Side-chain changes in a minibinder against a Pseudomonas DUF3077 protein

The target is a DUF3077 domain-containing protein from Pseudomonas, possibly a single domain of it: MSQTSPPAPRELKTVGLTPFIYRSDLPLFQVSPGLPIGDALAQASDLLSLAKAFAEDAAYSQDSDRHAWAAHYLTAMGKAVVDDVVQALAA

The starting binder is: QVVLEFPDDEAMRAMIKQMARDLLEAAAEDGDDDEEDLDEVLDEIDDFFEEHDDEGGDAFLAAIKLLRRLVRRR

All structures and binding outcomes here are computational predictions, and none has been measured.

The first variant combines L4→Q and I64→L. The binder's L4, in the N-terminal loop, rests against target M77, while I64 in helix 3 meets target L50 and L74. The predicted affinity trails far behind that of the starting design, which remains the parent. No reliable bound arrangement emerges. A polar amide may suit the greasy surface at M77 poorly, but the reshaped side chain at 64 could also be responsible.

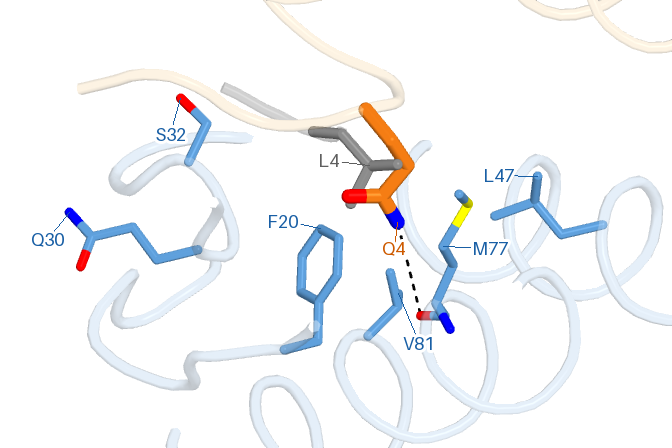
L4→Q beside target F20, L47 and M77, with the old side chain gray, the new one orange and target residues blue. Each close-up shows one of several predicted models, with close polar atoms joined by dashes; the discussion ignores those that don't recur across predictions.

Next come F6→Y, at a loop residue touching target F29, and Q18→N, at a helix 1 residue lying against target Y22 and R23. Together they disfavor binding in the prediction. The complex is again too uncertain to read, so the added hydroxyl and the shortened amide cannot be judged separately.

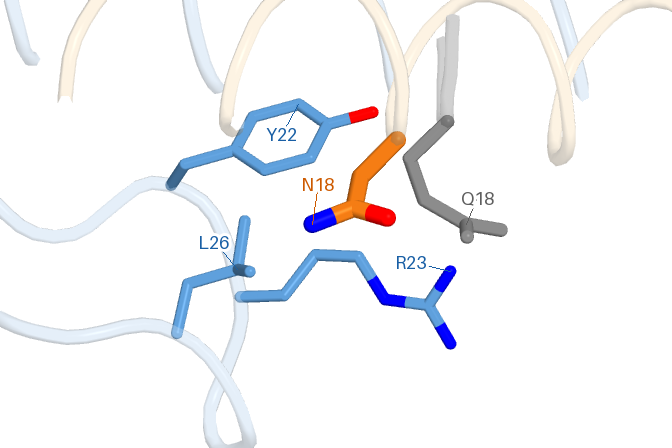
Q18→N with target Y22, R23 and L26.

Q1→S and V2→A trim the binder's N-terminus. Q1 touches target L35 and makes a backbone hydrogen bond to target Q43, and V2 makes one to target S32. This variant should bind more tightly than the parent, and it becomes the new parent. Both hydrogen bonds survive, the L35 contact goes, and binder L4 picks up target F29. Smaller side chains may let the loop settle more closely, though neither change can be credited alone.

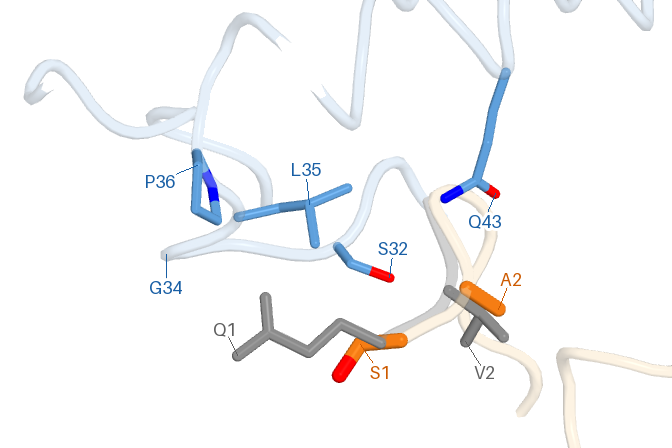
Q1→S and V2→A near target S32, L35 and Q43.

E5→H and F6→I sit further along the loop. E5 pairs backbone to backbone with target Q30, makes another hydrogen bond to it and touches target S32; F6 meets target F29. It seems from the models that the pair is strongly unfavorable to binding. H5 keeps the backbone pairing but loses the additional Q30 bond, and I6 still reaches F29. Binder L4 loses target F29 and L47, suggesting that the disturbance spreads along the loop.

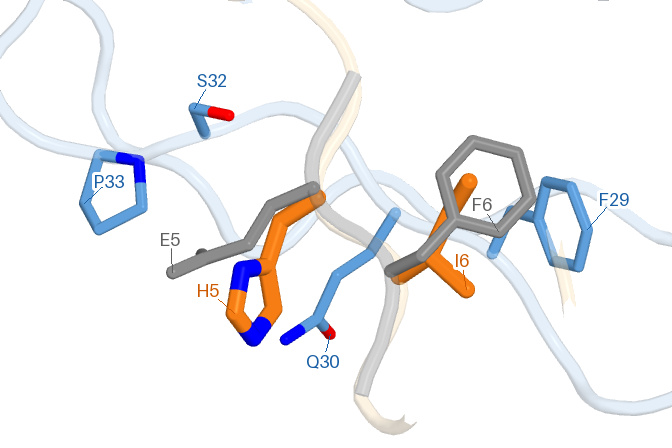
E5→H and F6→I with target F29, Q30 and S32.

L4→V shortens a side chain that now reaches target F29, L47 and M77, while E25→K reverses a helix 1 charge that only grazes target R66. Applied to the parent, they are predicted to disfavor binding. V4 trades all three partners for target F20, and K25 remains marginal. The lost hydrophobic reach is a plausible cause, although a lysine near R66 may contribute.

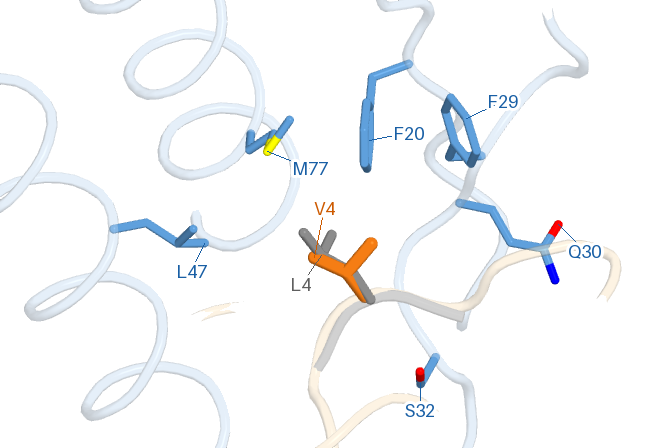
L4→V among target F20, F29, L47 and M77.

K65→W replaces a helix 3 lysine whose only partner is target L50. It is predicted to make a better binder, and is carried forward with S1 and A2. The tryptophan covers target D46, S49 and L50 and hydrogen-bonds to D46, while binder L61 gains target Q43. The indole probably suits this partly polar stretch of helix because it offers both a broad nonpolar face and an NH donor.

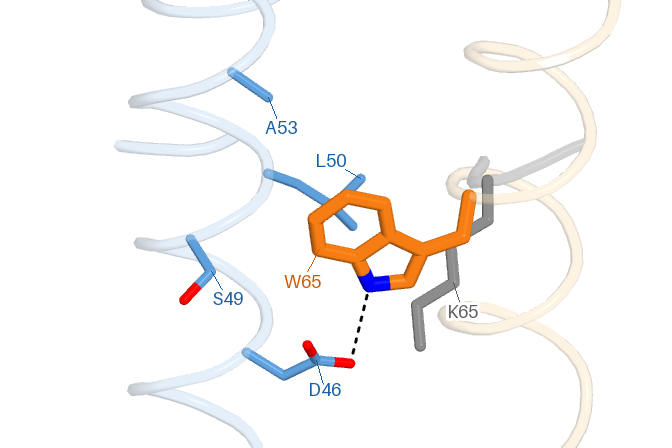
K65→W against target D46, S49, L50 and A53.

P7→R changes the loop proline that lies against target P27. The computed affinity falls far below the parent's. The arginine finds no lasting partner, binder A11 also loses P27, and W65 loses target D46. Proline probably supplies both a compact contact and a backbone restraint that positions the start of helix 1.

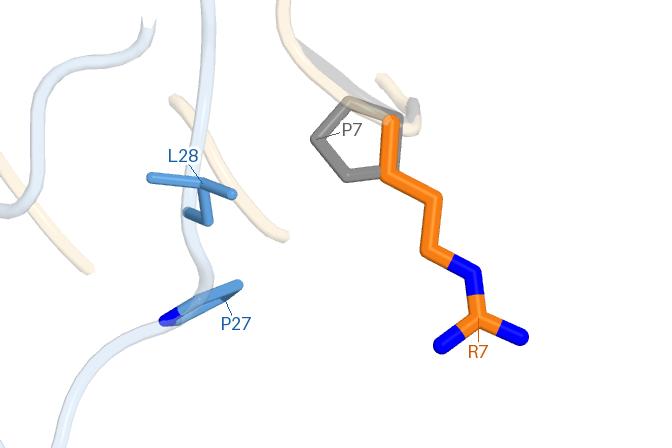
P7→R beside target P27 and L28.

A2→Q and A26→W enlarge two alanines, the first making a backbone hydrogen bond to target S32 and the second, in helix 1, touching target R66. In the model they strongly disfavor binding. Q2 keeps its bond, but W26 only brushes target D65 and R66, and the binder's L4 and W65 lose target L47 and D46, respectively. Added bulk at either site may shift the binder.

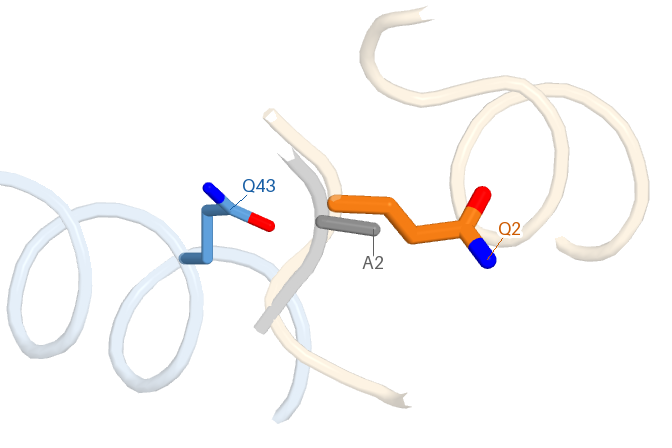
A2→Q near target Q43.

D34→L alters a loop residue with no persistent target contact, and W65→R replaces the indole on target D46, S49 and L50. This variant should bind less tightly than the parent. L34 still has no partner, and R65 retains only L50, forming no salt bridge with D46 despite its charge. Losing the indole is the likelier explanation, though an effect of L34 is not excluded.

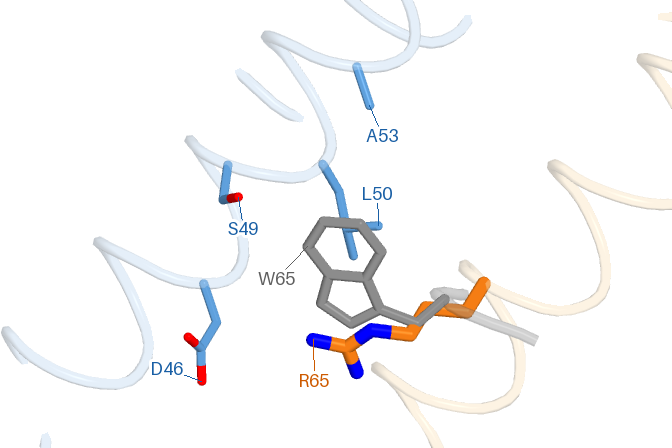
W65→R with target D46, S49, L50 and A53.

V3→A comes with E5→Q. V3 pairs with the backbone of target S32 and nestles among target L35, A40, Q43 and V81, while E5 hydrogen-bonds to target Q30. The combination appears unfavorable to predicted binding. Q5 reproduces the glutamate's contacts, whereas A3 keeps the backbone pairing but loses L35, A40 and V81. That points toward an underfilled hydrophobic pocket, although the lost charge may matter too.

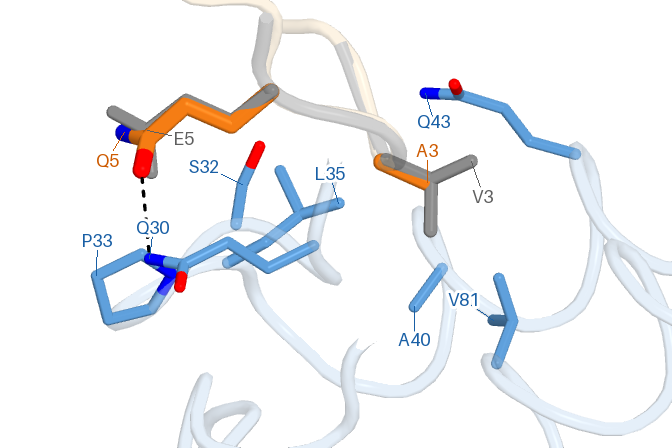
V3→A and E5→Q with target Q30, S32, L35, A40, Q43 and V81.

D22→L removes a helix 1 carboxylate that hydrogen-bonds to target Y22 and forms a salt bridge with target R23; the residue also has a backbone hydrogen bond to target R66. Applied to the parent, it is computed to disfavor binding. The leucine instead meets target W69, A70 and Y73, and binder Q18 loses R23. The new nonpolar contacts apparently do not repay the loss of well-matched polar ones.

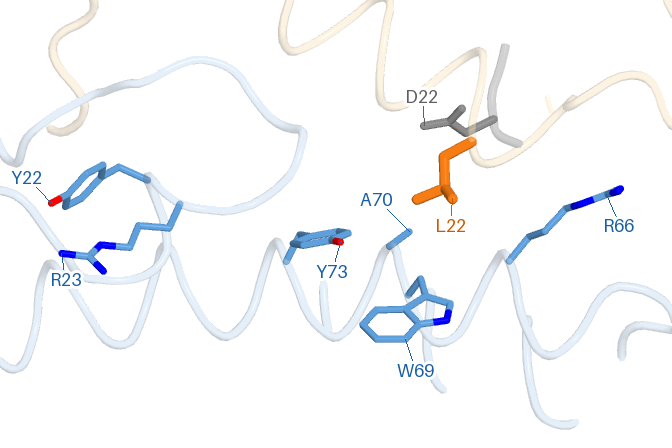
D22→L among target Y22, R23, R66, W69, A70 and Y73.

P7→R is now paired with M19→L, replacing the proline on target P27 and a helix 1 methionine on target Y22. The pair is predicted to leave a much poorer binder, with no trustworthy placement on the target. Since R7 alone is already very costly in the models, this says little about leucine at 19.

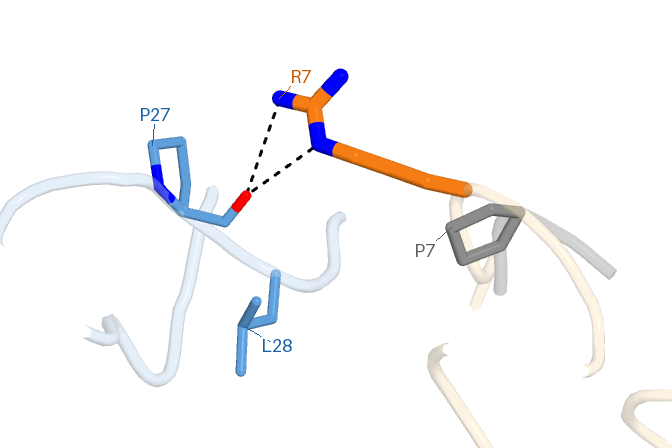
P7→R near target P27 and L28.

A2→L puts a large hydrophobe on the residue whose backbone bonds to target S32. Its predicted affinity trails the parent's by a wide margin. The bond persists and the leucine adds no contact of its own, but binder L4 moves from target F29 to F20, and binder P7 and A11 both lose target P27. Bulk here seems to displace the loop, consistent with the earlier variants carrying valine or glutamine.

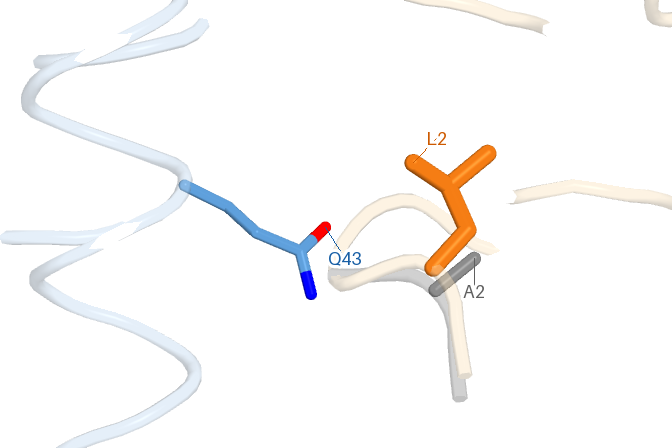
A2→L near target Q43.

W65→Q exchanges the indole on target D46, S49 and L50 for an amide, with no accompanying change. This is predicted to disfavor binding. Glutamine touches only L50, and binder L61 loses target Q43. Lysine, arginine and glutamine all give that same lone contact, suggesting that the site rewards a broad ring more than a flexible polar chain.

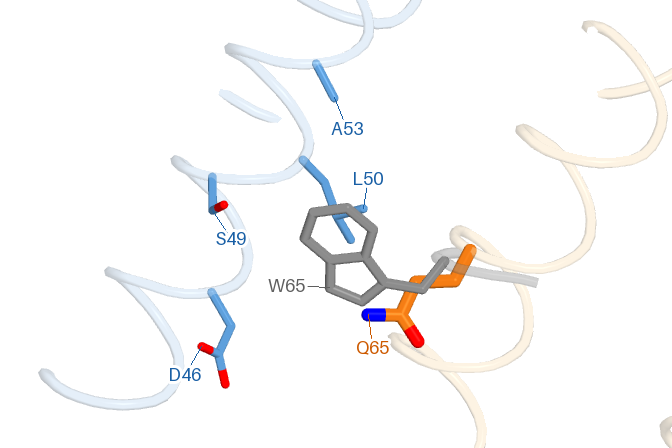
W65→Q against target D46, S49, L50 and A53.

A14→F enlarges a helix 1 alanine that just skims target L26. The variant should bind much less tightly than the parent. The ring does engage L26, but binder L4 loses target L47 and W65 loses its packing against target D46. A local gain may come at the expense of the binder's overall seating.

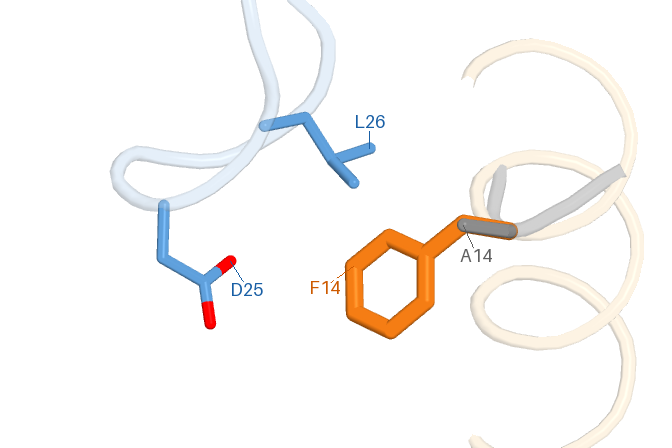
A14→F beside target D25 and L26.

A14→V makes a more modest addition at the same alanine near target L26. It seems, by computation, to be very unfavorable to binding. Valine hardly reaches L26, while binder L23 loses target H67 and W65 loses target D46. Taken with phenylalanine, this suggests that position 14 tolerates little bulk; valine is also a poorer helix former than alanine.

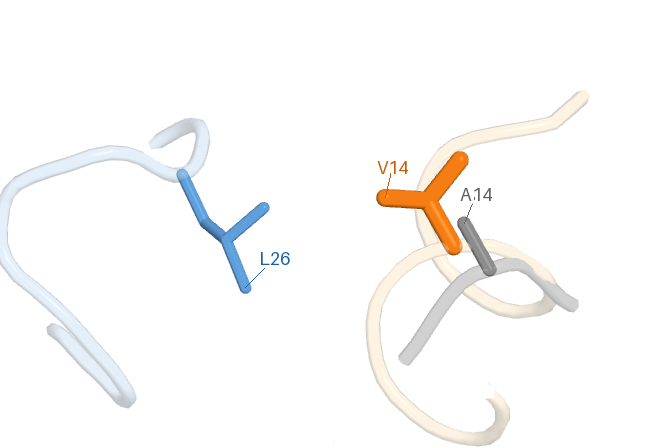
A14→V beside target L26.

Q18→V replaces the helix 1 glutamine lying along target Y22, R23 and L26. Applied to the parent, it strongly disfavors predicted binding. Valine keeps all three neighbors, so the contacts do not explain the drop. Glutamine's length may matter, which would also fit the variant containing asparagine.

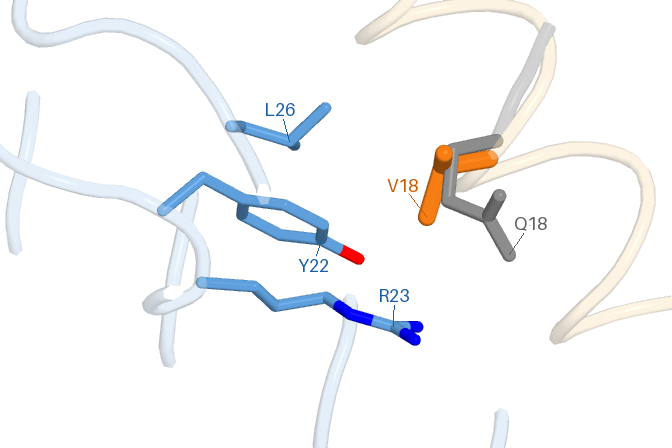
Q18→V with target Y22, R23 and L26.

The best design overall carries Q1→S, V2→A and K65→W. It is predicted to bind far better than the starting design, with a confidently modelled interface.

Its sequence is: SAVLEFPDDEAMRAMIKQMARDLLEAAAEDGDDDEEDLDEVLDEIDDFFEEHDDEGGDAFLAAIWLLRRLVRRR

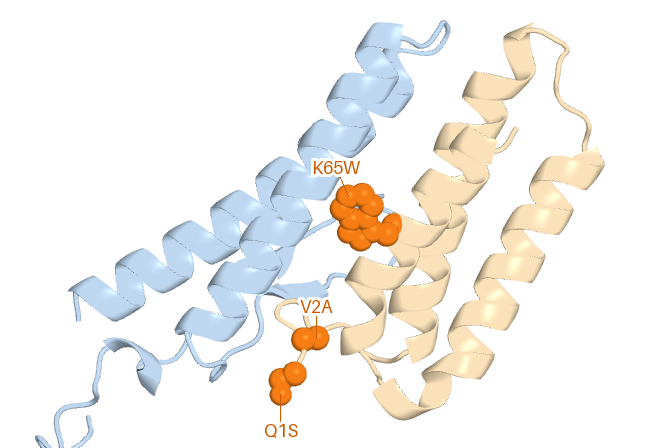
The whole final complex, with the target pale blue, the binder pale orange and side chains that differ from the start as orange spheres.

The predictions favor a binder whose N-terminal loop pairs with the target backbone at Q30 and S32, with small residues at positions 1 and 2. Behind these they favor hydrophobes that fill the available space: V3 among target L35, A40 and V81, and L4 reaching target F29, L47 and M77, though both were changed only in pairs. Proline at 7 suits target P27. In helix 1, the preference is for alanine at 14, glutamine at 18 and an aspartate at 22 that engages target Y22 and R23.

In helix 3, the models favor tryptophan at 65, covering target D46, S49 and L50 and donating a hydrogen bond. Binder F60, L61 and I64 supply the neighboring hydrophobic surface, and R68 and R72 form salt bridges with target D57, but none of these was tested alone. The predictions argue against bulk at 2 or 14, arginine at 7, flexible polar chains at 65, and trading the polar residues at 18 and 22 for hydrophobes, even when the replacement finds new contacts.